# Mutating a minibinder against a bacterial glyoxalase

The target is a glyoxalase from Pseudomonadota, possibly a single domain of it: MQSSLIAILPCNDLDRTEAFFVRLGFKREHDSSGDYRMLADGFGAQIHLNQAVEGWLVPGSNPFGLYLYRKDVDELATAFRDEIDAEPSDKPWGMYEFALNAPDDMLVRVGWPTHLR

The starting design is an 83-residue minibinder: MFGLLVELDDGDFSVRVIAENRKTGEEKIIDMDFDSSLSPEEIAEKIIDKFFELAKEGFVAFLLPEDDDNLAVSQSGSKPVSH

Co-folded model of the target and the binder:
């Protein structure tokens, strides 16, 4: 059994943010409600979305990044080619990854361990 | 509100924080180790506090679990399936 972390992400627009993650392969768990949405990508990743308190989440000041472990990093980079500034590359922290901007200027990195490619 | 749900499978727990300053391009790697005496809630609080500390310096932070035996662990999943 492995340790796990599930990010709980505040959103100014739950529908927009969910739609973004659906493009990354996420789907709602059947027990999710409209106000608290639990998403899974079918590859082991889970995130929870909740409505941000009005005025608290300022897009230009969003400090929270999300990291997704995805073996299909190249396929996803191709699918998002018009939205990324740089192709996936090797990083000093041992990952082959690229970055996306999710709604609310949340930075999302998508990568896979370089030594496992 | 930003949050983390943490589930532990045994003793000590470690994570790697990757931080990037969007204006300067500076990158930091910060390793955090947590004693087995800490609860999941305490671990989550310490990680979130670190994120906000970095934000005061202009950084966006990312959480990357650091553990060779738990390579598949991430902030996005509880039991990632390798392909």
């Amino acid at each position: 059994m492995q340790s796990s972390l599930i990010a709980i992400l505040p959103c100014n627009d739950l529908d927009r943010t969910e739609a973004f993650f659906v493009r990354l392969g996420f789907k709602r768990e059947h027990d999710s409600s409209g106000d608290y949405r639990m998403l899974a990508d079918g590859f082991g990743a889970q995130i929870h979305l909740n409505q941000a308190v009005e005025g608290w989440l300022v897009p230009g000041s969003n400090p929270f990044g999300l990291y997704l472990y995805r073996k299909d990093v190249d396929e996803l980079a191709t699918a998002f080619r018009d939205e990324i500034d740089a192709e996936p590359s090797d990083k000093p922290w041992g990952m082959y990854e690229f970055a996306l901007n999710a709604p609310d200027d949340m930075l999302v990195r998508v990568g896979w361990p370089t030594h496992l490619r | 509100m930003f949050g983390l749900l943490v589930e532990l499978d045994d003793g000590d727990f470690s994570v790697r924080v990757i931080a990037e300053n969007r204006k300067t391009g500076e990158e930091k790697i910060i390793d955090m180790d947590f004693d087995s005496s800490l609860s999941p809630e305490e671990i989550a609080e310490k990680i979130i506090d670190k994120f906000f500390e970095l934000a005061k310096e202009g950084f966006v932070a990312f959480l990357l679990p650091e553990d060779d035996d738990n390579l598949a662990v991430s902030q996005s999943g509880s039991k990632p399936v390798s392909h």

At the site, binder strand 1 pairs with the backbone of target S4, I6 and I8, while strand 4 runs along target P63 to Y69. Strands 2 and 3 face target W93 and R109. Residues belong to the binder unless marked as the target's.

All structures and binding outcomes here come from computation, not experiment. Each variant is made from the best design so far, called the baseline, and compared with it.

## L5I+P65K

L5 pairs with the backbone of target I6 and rests against target I6 and I8. P65, on strand 4, touches target Y69. The variant ranks better and becomes the baseline.

In a shifted pose, I5 keeps the pairing. K65 reaches target M1 and L5, hydrogen-bonds to the backbone of target S3, and uses its own backbone to bond with target Y69. Isoleucine suits strands, and replacing proline frees a backbone NH, so either mutation could help. R22 also gains a bond to the backbone of target N62.

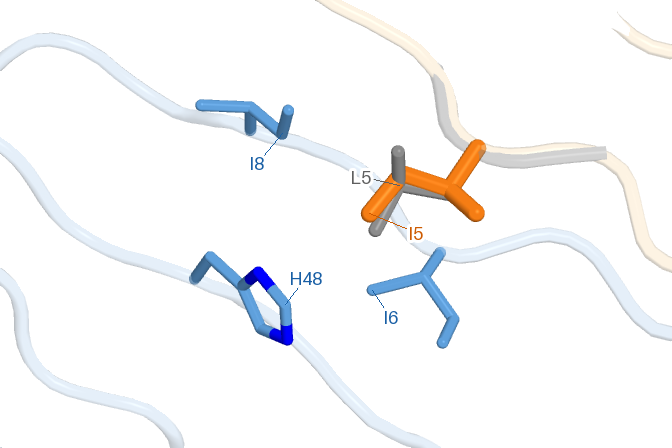
L5I beside target I6, I8 and H48, with the old side chain gray, the new one orange and target residues blue. Only one of the repeated predictions is pictured each time, with dashes for its possible hydrogen bonds; the description keeps to bonds found in a majority of the models.

## M1Q

The binder's terminal M1 only grazes target I8, P10, N50 and W56. Glutamine is predicted to be tolerated, and the baseline stays.

Q1 is just as loosely engaged, which may explain the tie, although the pose moves and K65 leaves target L5.

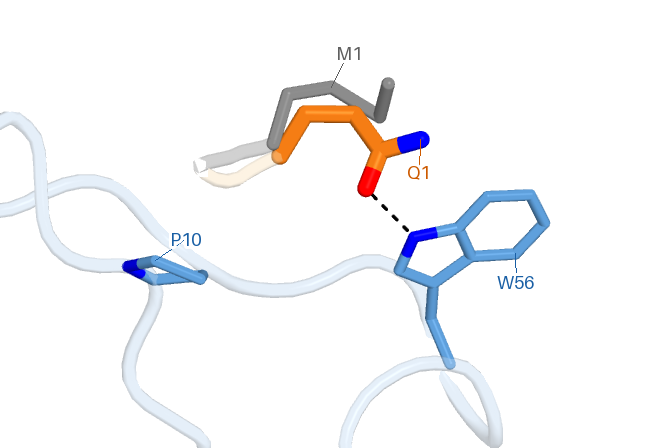
M1Q near target P10 and W56.

## F2Y+R22H

F2 sits among target P10, L57, P63 and F64, while loop residue R22 hydrogen-bonds to the backbone of target N62 and D105. Computed binding goes down, and neither mutation is kept.

The pose shifts, and Y2 adds contact with target W56 and a bond to target N62. H22, probably too short, loses arginine's bonds. That loss may outweigh the gains, or the tyrosine hydroxyl may suit its nonpolar surroundings poorly.

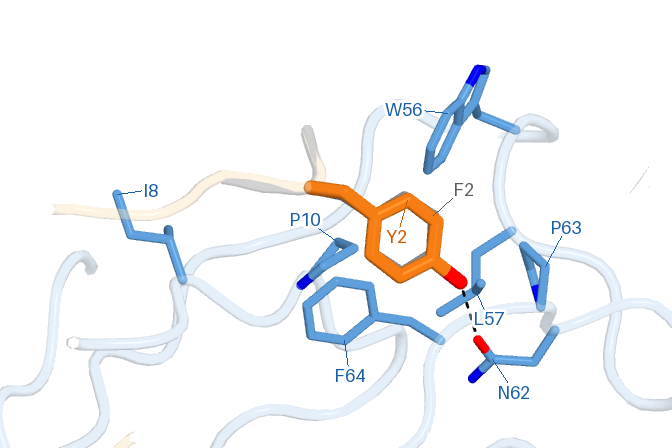
F2Y among target P10, W56, L57, N62, P63 and F64.

## E7Y+R22S

E7, on strand 1, bonds to target S4 through both backbone and side chain, and R22 reaches target N62 and D105. This variant is a poorer predicted binder and is dropped.

In an altered pose, Y7 keeps the backbone pairing but trades its side-chain bond for contact with target I6. S22 makes no lasting contact. Shortening R22 is a plausible cause shared with the previous variant, though neither isolates it.

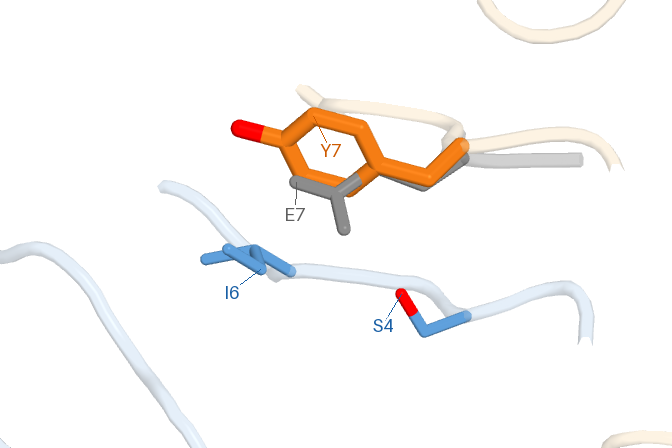
E7Y beside target S4 and I6.

## D9E+D67N

Both residues lie in loops: D9 touches target Q2 and hydrogen-bonds to target S3, while D67 has no stable partner. Computed binding is about the same, so the baseline stands.

E9 exchanges the bond for contact with target M1, N67 brushes target H115, and K65 leaves target L5. These changes may be minor or may cancel.

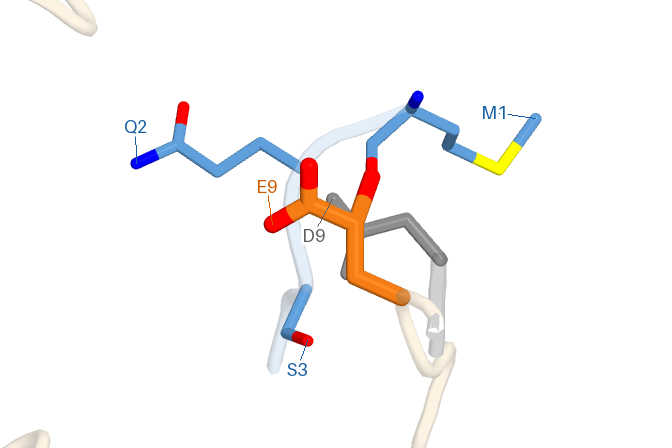
D9E with target M1, Q2 and S3.

## I18E+F59R

I18, on strand 2, lies against target W93, and loop residue F59 skims target P63. The pair is predicted to be severely damaging and is discarded.

The binder cannot be placed reliably, so there are no new contacts to read. A carboxylate is probably a poor substitute for a hydrophobic group against tryptophan, though F59R could also disturb the binder's fold.

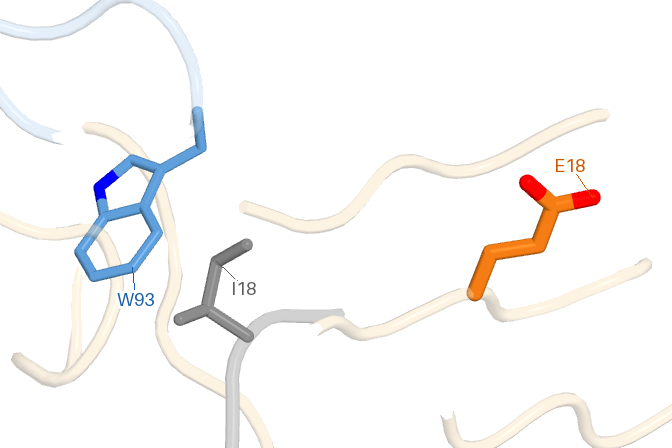
I18E near target W93, with the variant laid onto the baseline's pose.

## V60L+N70Q

V60, on strand 4, contacts target L107, whereas N70 in helix 2 makes no steady contact. The modelled interaction gets weaker, and both mutations are left behind.

L60 additionally reaches target P63 and F64, and Q70 remains unengaged. However, the pose shifts, R22 loses its bonds and L63 leaves target L5. The larger leucine may push its neighbours out of position.

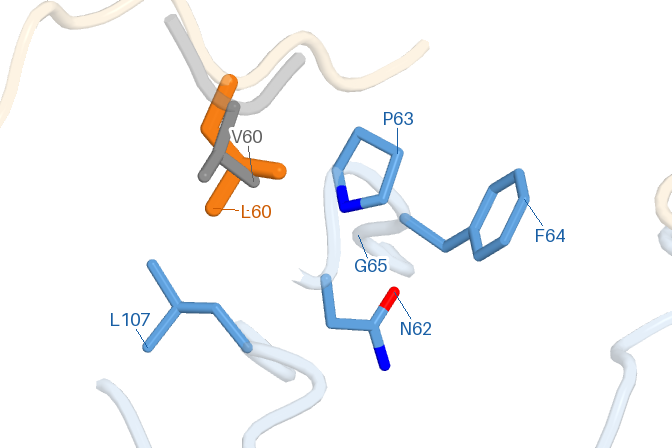
V60L among target N62, P63, F64, G65 and L107.

## D68S

D68, in helix 2, has no regular partner on the target. Serine ranks about the same and is not carried forward.

S68 only brushes target H115, consistent with a peripheral position. Elsewhere, L64 gains target M95 as L63 loses target L5.

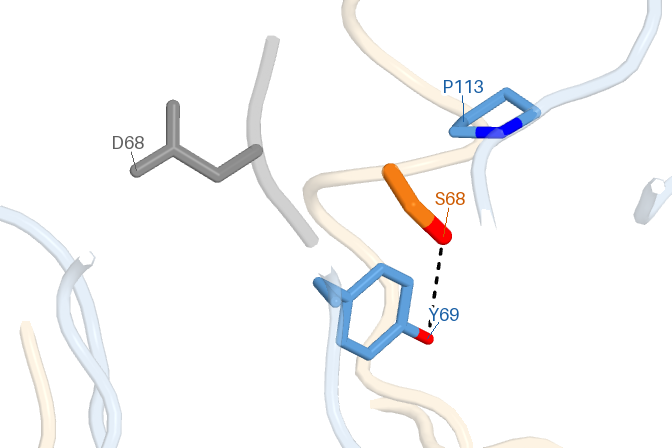
D68S near target Y69 and P113, with the old binder laid onto the new pose.

## G3I+L71Y

G3, on strand 1, pairs with the backbone of target I8, and L71 in helix 2 leans on target Y69. The variant ranks worse, leaving the baseline in place.

I3 loses the pairing, Y71 meets target P113 instead, and K65 leaves target L5. A branched side chain may not fit where glycine lets the strands approach, although L71Y could share the blame.

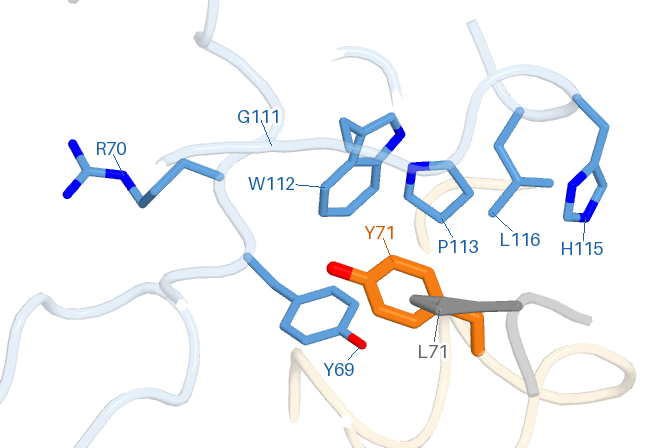
L71Y with target Y69, P113 and their neighbours.

## F2I+E7M+E27K

F2 occupies the patch around target P10 and F64, E7 bonds to target S4, and E27 on strand 3 touches target W93. Computed binding goes down sharply, and the set is dropped.

No dependable complex emerges. Possible costs include losing an aromatic ring, removing a polar partner for target S4, and placing positive charge near target R109.

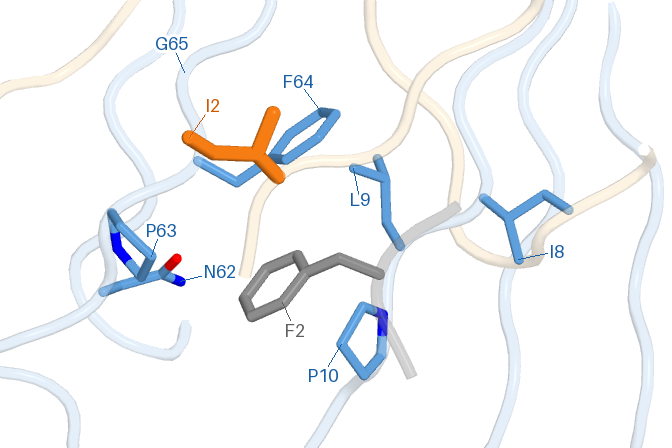
F2I among target L9, P10, P63 and F64, with the variant laid onto the baseline's pose.

## V6K+F62G

V6, on strand 1, touches target L5. F62, on strand 4, spans target G65, L66, L107 and R109. The result is a far poorer predicted binder and is not kept.

Its position on the target is uncertain. Glycine probably leaves a cavity and loosens the strand, while lysine brings charge to a nonpolar contact.

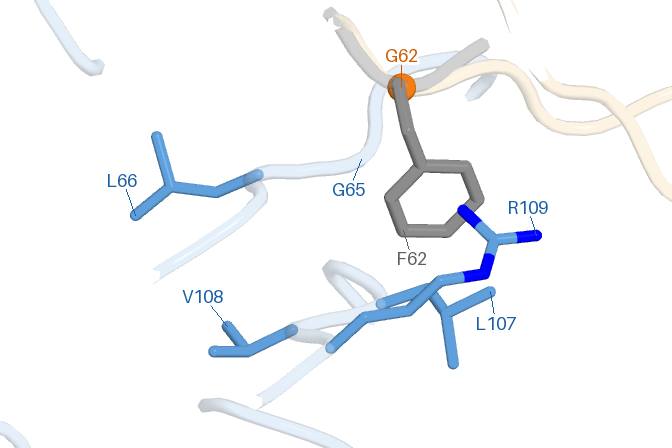
F62G against target G65, L66, L107, V108 and R109.

## E20Y

E20, on strand 2, forms a salt bridge with target R109. Tyrosine is predicted to be advantageous and enters the baseline.

Y20 settles against target L107, and E27 takes over the bridge to target R109, though K65 leaves target L5. The likely benefit is that the binder adds hydrophobic packing while still pairing the target's charge.

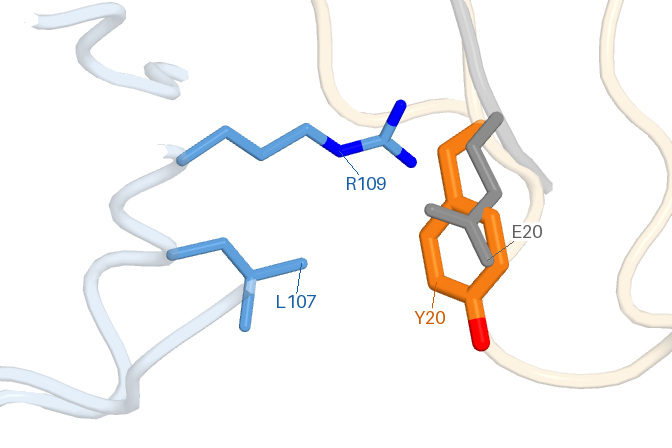
E20Y beside target L107 and R109.

## M1Q+A61V

M1 lightly touches target I8, P10, N50 and W56. A61, on strand 4, pairs with the backbone of target P63 and G65. The modelled interaction gets stronger, and both mutations are carried forward.

In a shifted pose, Q1 meets target V53 and bonds through its backbone to target N50. V61 keeps the pairing, and L4 gains target A7, among other packing changes. Valine's preference for strands may help. M1Q alone is neutral on an earlier baseline, so any benefit from it seems to depend on context.

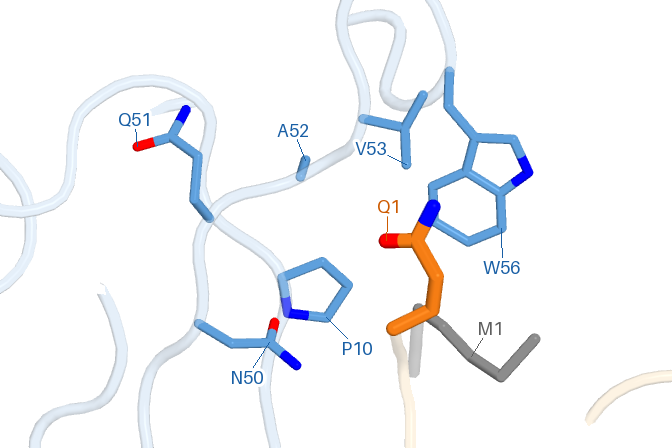
M1Q with target N50, A52, V53 and W56.

## Y20E

This reversal removes the ring that lies against target L107. It ranks far worse, so Y20 stays.

E20 reclaims target R109 and E27 loses its bridge, while D67 gains a bond to target Q2. Single mutations in both directions now favor tyrosine, probably because glutamate here gives up packing to do a job that E27 can already do.

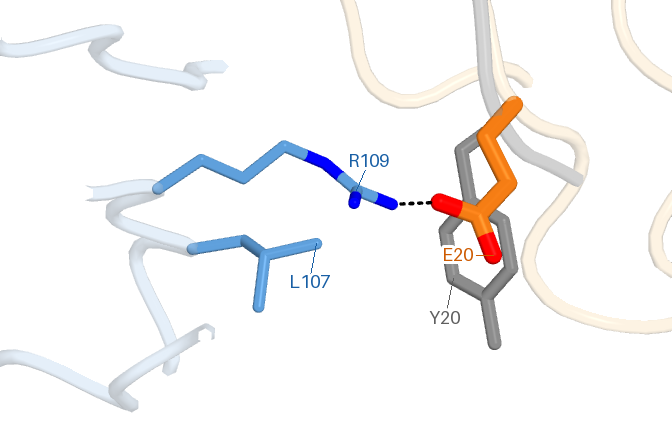
Y20E beside target L107 and R109.

## E27M+V73P

E27 touches target W93 and bridges to target R109, while V73 in helix 2 contacts target L116. Together the mutations are predicted to be damaging, and the baseline holds.

M27 still touches target W93 but cannot form a salt bridge. P73 loses hold of the target and may distort its helix. Either effect could account for the decline.

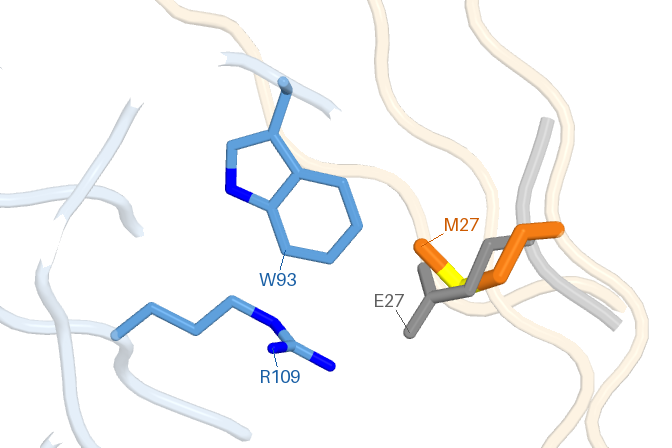
E27M near target W93 and R109.

## E7N

E7 holds target S4 by backbone and side-chain hydrogen bonds. With asparagine, computed binding is essentially unchanged, and the baseline keeps E7.

N7 preserves both kinds of bond, suggesting that the charge is dispensable. F2 leaves target P10 and F13 leaves target S4 without evident cost.

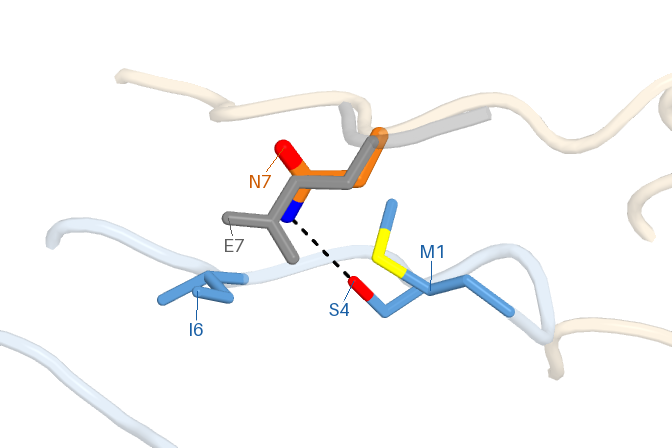
E7N with target M1, S4 and I6.

## Q1M+I5L

These mutations restore starting residues. Q1 engages target N50 and V53, while I5 pairs with target I6 and touches target I8. The modelled interaction gets weaker, so Q1 and I5 remain.

M1 keeps the backbone bond but moves from target V53 to target W56. L5 adds packing against target I6, and K65 gains contacts with target S3 and S4. The contacts do not readily explain this result.

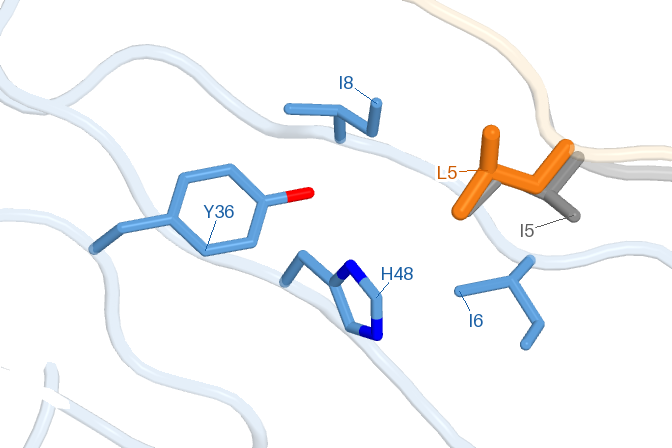
I5L among target I6, I8, Y36 and H48.

## E7N+F51V+S76A

E7 bonds to target S4, F51 in helix 1 covers target P63 and F64, and S76 in helix 2 has no steady partner. Computed binding goes up, making this variant the baseline.

N7 keeps its bonds, V51 retains only target F64, and A76 stays unengaged. F52 now also reaches target F64, while Q1 adds target A52 and a bond to the backbone of target V53. Since E7N alone is neutral, the gain probably involves the other mutations, perhaps because the smaller V51 lets helix 1 repack.

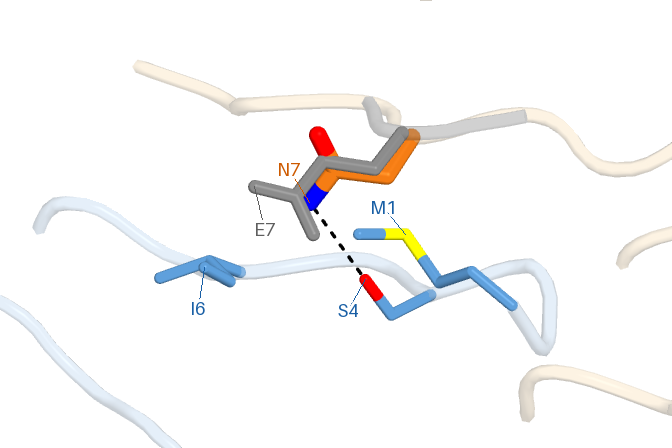
E7N beside target M1, S4 and I6.

## L4A+F62K

L4, on strand 1, contacts target L5 and A7, and F62 lies across target G65, L66, L107 and R109. The variant ranks far worse and is discarded.

No trustworthy arrangement is found. Alanine shrinks a hydrophobic contact, and lysine would put positive charge beside target R109. The resemblance to V6K+F62G suggests that the F62 ring matters, though it is never mutated alone.

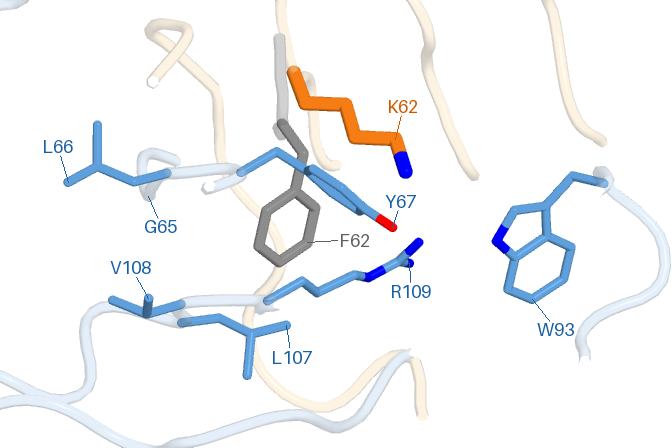
F62K among target G65, L66, L107 and R109.

## The final design

The best design carries M1Q+L5I+E7N+E20Y+F51V+A61V+P65K+S76A and is a far better predicted binder than the start: QFGLIVNLDDGDFSVRVIAYNRKTGEEKIIDMDFDSSLSPEEIAEKIIDKVFELAKEGFVVFLLKEDDDNLAVSQAGSKPVSH

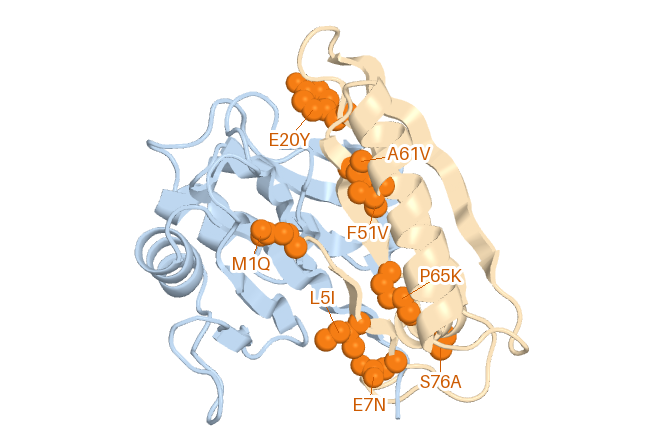
The whole final complex, with the target pale blue, the binder pale orange and side chains that differ from the start as orange spheres.

## What this target wants from a binder

The predictions favor an interface built on backbone pairing: binder positions 3, 5 and 7 with target I8, I6 and S4, and position 61 with target P63 and G65. The best design uses glycine at 3 and strand-friendly branched residues at 5 and 61. At 7, either glutamate or asparagine supplies a side-chain hydrogen bond.

Around that framework, they favor hydrophobic side chains: aromatic F2 by target P10 and F64, L4 by target L5 and A7, I18 on target W93, and aromatic F62 by target L66 and L107. Valine is enough at 51. The clearest evidence is for tyrosine at 20 against target L107, with E27 pairing with target R109. A long hydrogen-bond donor at 22 also appears useful for reaching the target's backbone.

The predictions disfavor variants that put charge into hydrophobic contacts, remove the rings at 2, 20 or 62, shorten R22, add bulk at 3 or 60, or place proline in helix 2. Apart from position 20, these warnings come from combined mutations, so each remains an inference.